Biochemist: The target is a DUF5615 domain-containing protein: MKFLVDMPLSPKTAKFLLSLGYDAIHLFEVSQITATDSEIIEMGKKQNRIILTMDLDFGTILAHTGASIPGVIIFRIRYATVDRVNFYLKKLLGTFTEGKIKNSVIVIEETRIRHRPLPIKSE

The starting binder is a nanobody, numbered sequentially along its chain: QVQLVESGGGLVQAGGSLRLSCAASRSISSDAIMGWYRQAPGKQRELVADIDGDGDTYYADSVKGRFTIARDNAKNTAYLQMNSLKPEDTAVYYCNALSFERLGDGLWGQGTQVTVSS

Modelled complex:
Amino acid sequence: MKFLVDMPLSPKTAKFLLSLGYDAIHLFEVSQITATDSEIIEMGKKQNRIILTMDLDFGTILAHTGASIPGVIIFRIRYATVDRVNFYLKKLLGTFTEGKIKNSVIVIEETRIRHRPLPIKSE
Amino acid sequence: QVQLVESGGGLVQAGGSLRLSCAASRSISSDAIMGWYRQAPGKQRELVADIDGDGDTYYADSVKGRFTIARDNAKNTAYLQMNSLKPEDTAVYYCNALSFERLGDGLWGQGTQVTVSS
């Protein structure tokens, strides 16, 4: 699996994914610190990367476009330290298949996991 | 249906210790995260500690070095050892189990009161 780590998340999370054997980049590393959510989604699609973010708007954009990719993992935990994000991320990657992740929007909350297959159907 | 039942709460003097237990009524997946949350009156519920089936742990900064979480998978039970208790630890303590195999809300116990007197 390949990942694209959004600016609200630390470059240390991308390094963590590398240490687990995944390909991961952070937006800072590619000089995309001002990229819009739509631009980040297009990068993930073109590079076949799952997006890691804290921004729920990624789900809304994917619903409006009807896209089947990229997969998005959205962290909605109150104290989203690097260690905390990496803890949940490791558990998700050890439990979900690549197919379940790459074609879905997954929202991780401290006490709830939401999974929505792409494309998201309105209503 | 899996139910979580907390026990071991009570009244204790500052500097004392308590051990909380959270027993699940059925086997919980090894990929599940079991955790303790607490809520003081008028405050939001906060994470205290959690542990996965492999024994990896996470602690809130406010309890590091004082509290220890443990899990006995054979008994479907998580434990919270609370040492060097302070009046600020007074809260209702809730057990939670979050499974990545089962989407949606995690499981909650009904809570157990911990009161630390000065």

How does it sit?

Structural biologist: All structures and binding outcomes here are computed, not measured. The binder's Ile33 and Phe100 cover a helical stretch of the target around Phe87, Tyr88 and Lys91, while CDR2 aspartates pair with target Arg84 and Lys91. CDR3 also runs along a target strand, making backbone hydrogen bonds to Ile113 and the adjoining loop's Thr111. This design is our first incumbent, the best so far, on which each round builds.

Biochemist: How does tryptophan in place of Asp50, in CDR2, alter the interaction?

Structural biologist: The predicted interaction is diminished. Asp50 forms a salt bridge with target Arg84, and the variant has no reliable docking. A bulky, neutral ring probably suits that positive neighbour poorly.

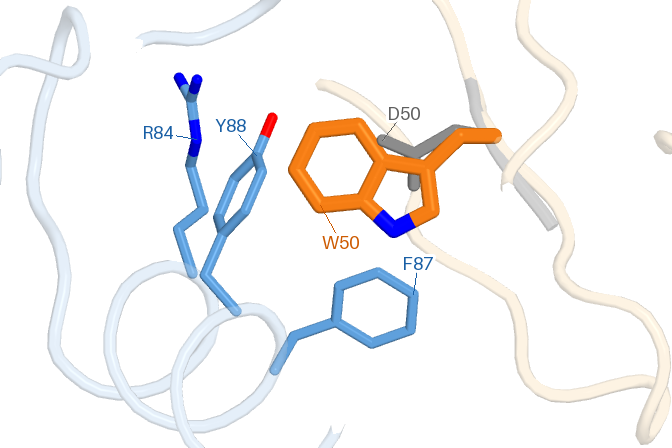
Tryptophan in place of Asp50 near target Arg84, Phe87 and Tyr88, with the old side chain gray, the new one orange and target residues blue. Only one of the repeated predictions is pictured each time, with dashes for its possible hydrogen bonds; the text counts only contacts that most of the models share.

Biochemist: Does aspartate in place of Leu98, in CDR3, at least match the incumbent?

Structural biologist: No, it is predicted to fall short. Leu98 lies against target Thr111, Arg112 and Ile113, whereas the variant cannot be placed with confidence. Burying a charge there probably costs more than the nearby arginine repays.

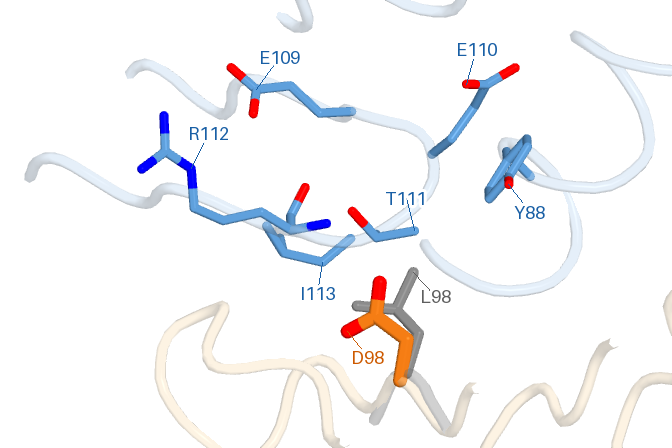
Aspartate in place of Leu98, laid onto the earlier pose, near target Thr111, Arg112 and Ile113.

Biochemist: Would dropping leucine in place of Phe100, also in CDR3, mean missing a better binder?

Structural biologist: No, predicted binding declines. Phe100 nestles among target Tyr88, Lys91, Leu92, Thr95 and Ile113, and with leucine the docking becomes uncertain. The smaller side chain may underfill this hollow between helix and strand.

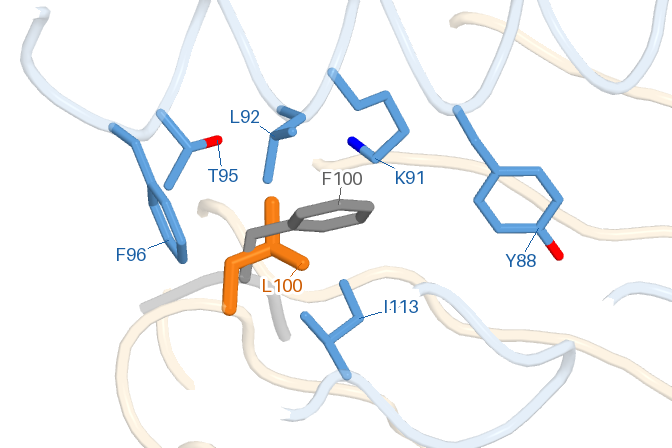
Leucine in place of Phe100 among target Tyr88, Lys91, Leu92, Thr95 and Ile113.

Biochemist: Is isoleucine in place of Tyr58, in CDR2, likely to hurt?

Structural biologist: No, it should help, and it enters the incumbent. Tyrosine rests against target Arg84; isoleucine meets Asp83 and Phe87, so a compact hydrophobic group may fit this helix better. The binder's Asp31 also gains a backbone hydrogen bond to target Lys91, while its Tyr37 and Asn96 leave target Thr111.

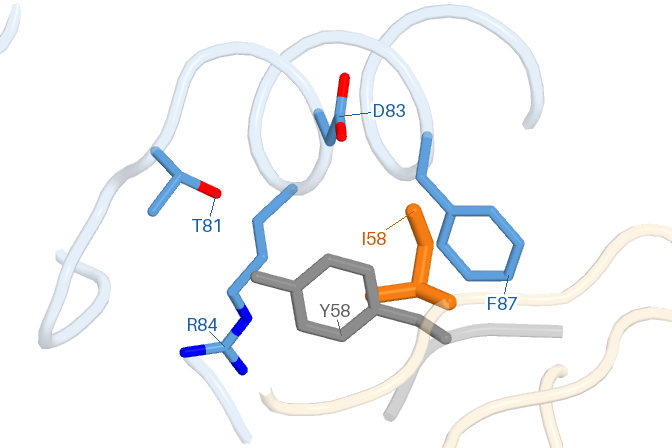
Isoleucine in place of Tyr58 beside target Asp83, Arg84 and Phe87.

Biochemist: Is binding worse or better with glutamate in place of Ile33, in CDR1?

Structural biologist: Far worse, by prediction. Ile33 sits against target Phe87, Tyr88 and Lys91, and glutamate leaves no trustworthy pose. Those aromatic rings probably need a closely fitting nonpolar partner.

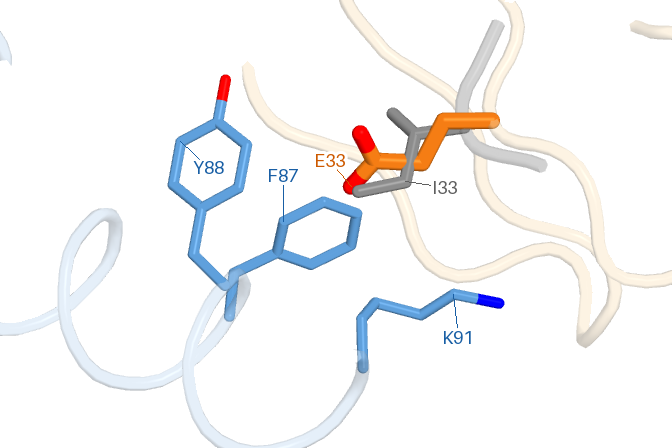
Glutamate in place of Ile33 near target Phe87, Tyr88 and Lys91.

Biochemist: What does glutamate in place of Asp56, in CDR2, do to target engagement?

Structural biologist: Probably little. Either acid forms a salt bridge with target Lys90, whose flexible side chain can presumably accommodate both lengths. Asp56 stays.

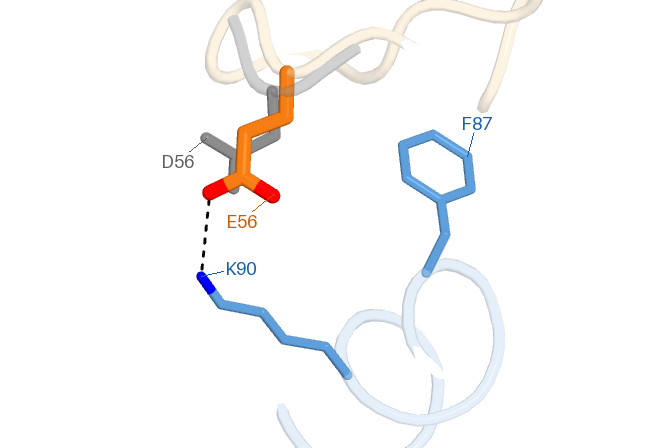
Glutamate in place of Asp56 beside target Phe87 and Lys90.

Biochemist: How does glycine in place of Asp52, also in CDR2, alter the interaction?

Structural biologist: The predicted interaction is essentially unaltered, so Asp52 stays. Aspartate contacts target Phe87, while glycine only grazes Phe87 and Lys91. The binder's Asp31 loses its hydrogen bond to that lysine, but Asp54 gains a salt bridge with it, perhaps compensating.

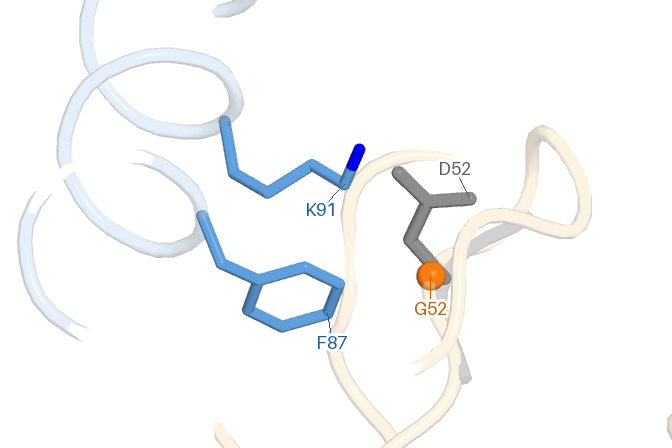
Glycine in place of Asp52 near target Phe87 and Lys91.

Biochemist: Take serine in place of Asp56, tyrosine in place of Ile58, and serine in place of CDR3's Asp105. Does that variant measure up to the incumbent?

Structural biologist: No, it is predicted to fall far short, with no dependable docking. It removes the acids paired with target Lys90 and Arg112, and the isoleucine touching Asp83 and Phe87. Restoring tyrosine undoes an earlier gain, but the blame cannot be apportioned.

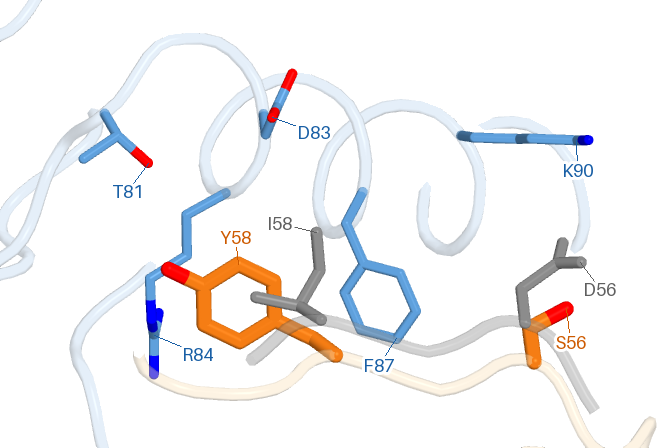
Tyrosine in place of Ile58 and serine in place of Asp56 near target Asp83, Phe87 and Lys90.

Biochemist: If I discard asparagine in place of Asp31, in CDR1, do I miss a better binder?

Structural biologist: No, it should bind about the same, and Asp31 stays. The backbone hydrogen bond to target Lys91 gives way to glancing contact with Lys91 and Thr95. The binder's Asp52 and Asp54 pick up salt bridges to that lysine, possibly offsetting the loss.

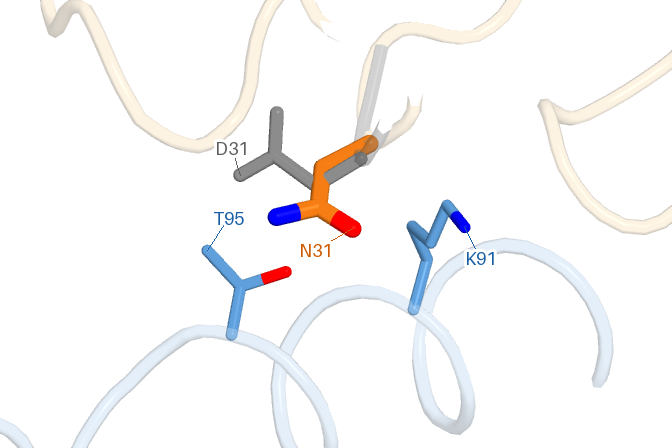
Asparagine in place of Asp31 near target Lys91 and Thr95.

Biochemist: Is glutamate in place of Asp50 likely to harm the interaction?

Structural biologist: No, it should help greatly, and it joins the incumbent. By this stage Asp50 just rests against target Phe87. Glutamate keeps that contact, forms a salt bridge with Arg84, and both touches and hydrogen-bonds to Tyr88. The extra methylene seems to supply reach while keeping the charge tryptophan lacks. The gain comes despite binder Asp31 losing its bond to target Lys91, and Asp105 its bridge to Arg112.

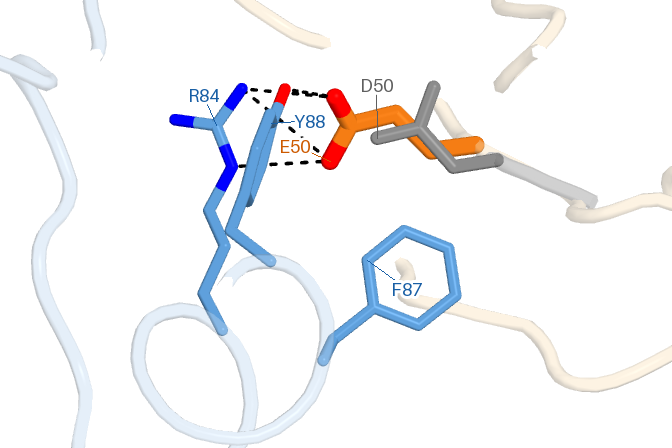
Glutamate in place of Asp50 beside target Arg84, Phe87 and Tyr88.

Biochemist: Is binding worse or better with tyrosine in place of Ser30 in CDR1, plus tryptophan in place of both Leu98 and Glu101 in CDR3?

Structural biologist: Worse, as modelled. Tyr30 loses serine's backbone hydrogen bond to target Lys91. Trp98 keeps target Arg112 but trades Ile113 for Tyr88 and Thr111, and Trp101 covers Thr95 and Phe96, where glutamate only brushes Thr95. Binder Lys64 gains a salt bridge to target Asp83, but Glu50 loses its own to Arg84. The added bulk may shift the binder, though no single replacement can be blamed.

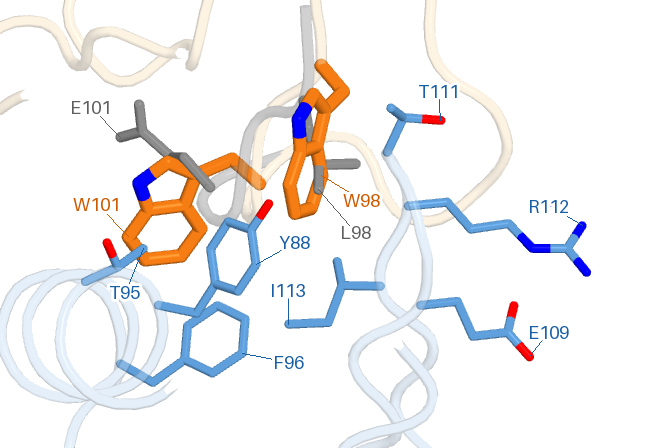
Tryptophan in place of Leu98 and Glu101 near target Tyr88, Thr95, Phe96, Thr111 and Arg112.

Biochemist: What do you predict for methionine in place of Ile33?

Structural biologist: Probably much weaker engagement. Methionine keeps target Phe87 and Tyr88 but misses Lys91, and binder Asp31, Tyr37 and Asp56 lose contacts with target Thr95, Glu110 and Phe87, respectively. Taken with the glutamate result, this suggests isoleucine's branched shape matters along with its hydrophobicity.

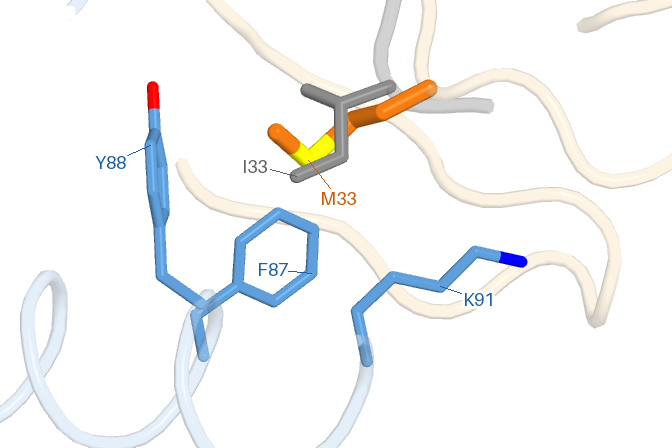
Methionine in place of Ile33 beside target Phe87, Tyr88 and Lys91.

Biochemist: How does lysine in place of Asp54, in CDR2, alter the interaction?

Structural biologist: It is diminished in the prediction. Aspartate only skims target Lys91, and lysine finds no lasting contact. So small a contact change explains little, though repulsion between the lysines is plausible.

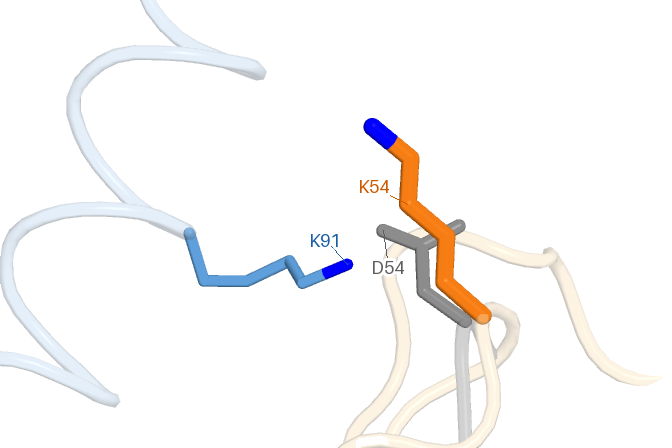
Lysine in place of Asp54 near target Lys91.

Biochemist: I need something at least as good as the incumbent. Does tryptophan in place of Asp31 clear that bar?

Structural biologist: No, it is expected to fall short. Contact moves from target Thr95 to Lys91, and binder Asp52 and Asp105 gain salt bridges to target Lys91 and Arg112. Those gains leave the decline unexplained, though asparagine's neutral result suggests size matters more than charge here.

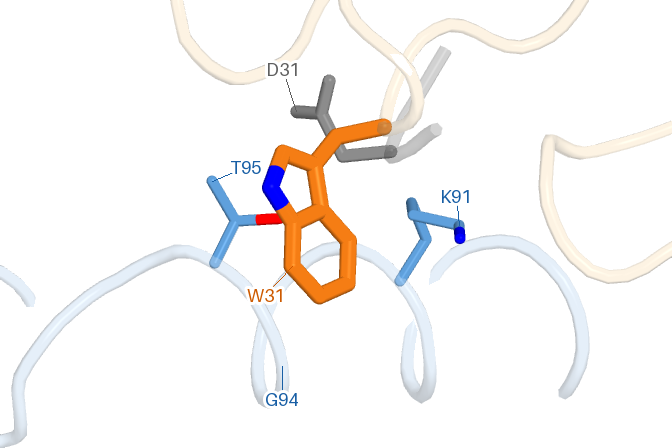
Tryptophan in place of Asp31 near target Lys91, Gly94 and Thr95.

Biochemist: I'm tempted to drop tryptophan in place of Asp52. Would I miss a better binder?

Structural biologist: No, predicted binding declines sharply. Asp52 lies against target Phe87 and Lys91, and the variant has no convincing pose. Since glycine is tolerated, crowding seems likelier than a need for the acid.

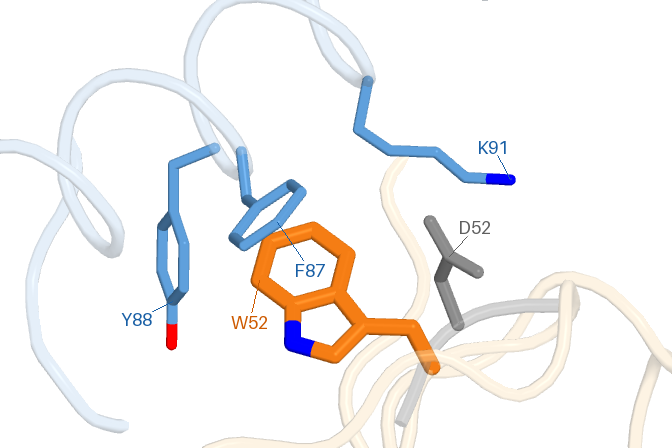
Tryptophan in place of Asp52 near target Phe87, Tyr88 and Lys91.

Biochemist: Is asparagine in place of Asp105 likely to hurt?

Structural biologist: No, the interaction probably stays the same, and the incumbent stands. Both residues make only fleeting contact with target Thr111 and Arg112, so the charge seems dispensable. Binder Asp52 slips off target Lys91 at no evident cost.

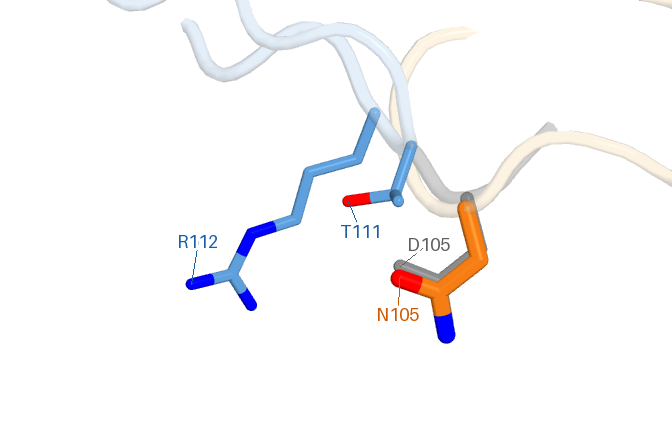
Asparagine in place of Asp105 near target Thr111 and Arg112.

Biochemist: Is binding worse or better with asparagine in place of Asp31, glutamate in place of Asp52, and aspartate in place of Glu101?

Structural biologist: The prediction is far worse. The original residues touch target Thr95, Phe87 and Lys91, but none of the replacements holds a contact, and binder Glu50 no longer lies against target Tyr88. Asn31 alone is neutral in an earlier incumbent, which casts suspicion on the others or the combination. Even conservative replacements can apparently unseat a binder.

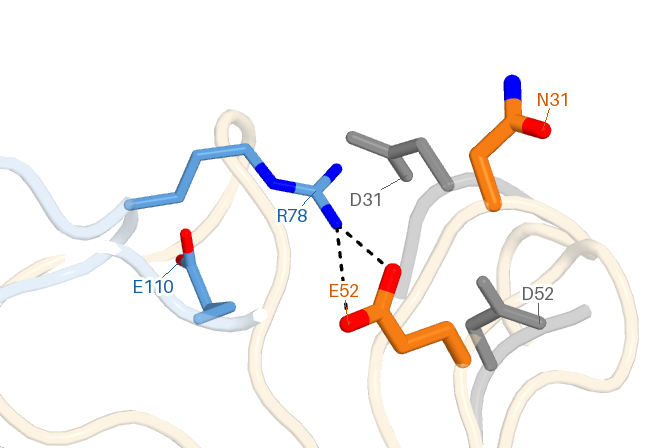
Glutamate in place of Asp52 and asparagine in place of Asp31, with the old binder laid onto the new pose, and target Arg78 and Glu110 drawn.

Biochemist: What do you predict for valine in place of Leu103, proline in place of Asp105, and alanine in place of Gly106, all in CDR3?

Structural biologist: Probably stronger engagement, and all are carried forward. Valine retains leucine's contacts with target Phe96, Ile113 and His115, and proline, like aspartate, only grazes Thr111 and Arg112. Alanine keeps the backbone hydrogen bond to Thr111 and adds packing against it. Proline and alanine may also stiffen the loop, but the credit belongs to the set.

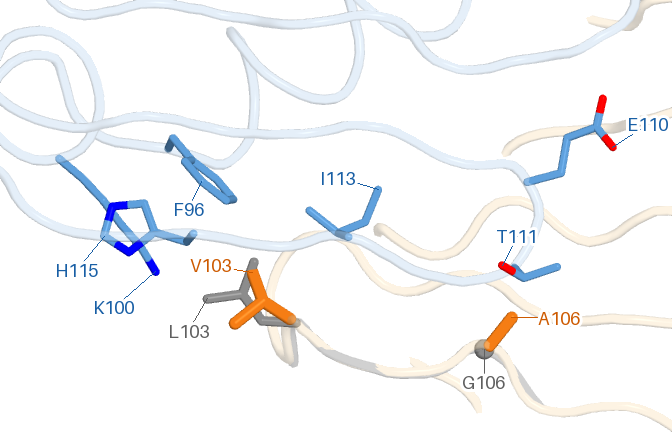
Valine in place of Leu103 and alanine in place of Gly106 near target Phe96, Thr111, Ile113 and His115.

Biochemist: Which design comes out best overall?

Structural biologist: That one, carrying Glu50, Ile58, Val103, Pro105 and Ala106. It has a confidently modelled interface and is predicted to bind far better than the start: QVQLVESGGGLVQAGGSLRLSCAASRSISSDAIMGWYRQAPGKQRELVAEIDGDGDTIYADSVKGRFTIARDNAKNTAYLQMNSLKPEDTAVYYCNALSFERVGPALWGQGTQVTVSS

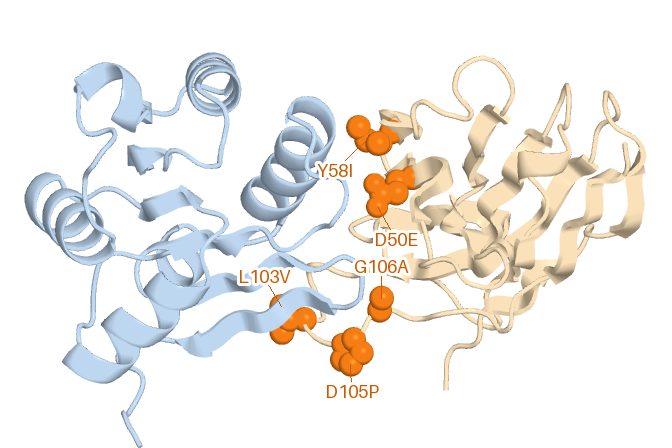
The final complex, with the target pale blue, the binder pale orange and side chains that differ from the start as orange spheres.

Biochemist: So what does this target want from a binder?

Structural biologist: The predictions favor a snug hydrophobic fit along its helix: branched isoleucines at binder positions 33 and 58 against target Phe87, phenylalanine at 100 between helix and strand, and leucine at 98 beside target Tyr88 and Ile113. Position 50 does best with an acid long enough to reach both target Arg84 and Tyr88, while either acid at 56 pairs with target Lys90.

Along the strand, they favor backbone hydrogen bonds from binder Gly104 and Ala106 to target Ile113 and Thr111, with an aliphatic residue at 103 against target Phe96 and His115. Position 105 needs no charge. They disfavor acids at 33 or 98, methionine at 33, leucine at 100, lysine at 54, and tryptophan at 31, 50 or 52.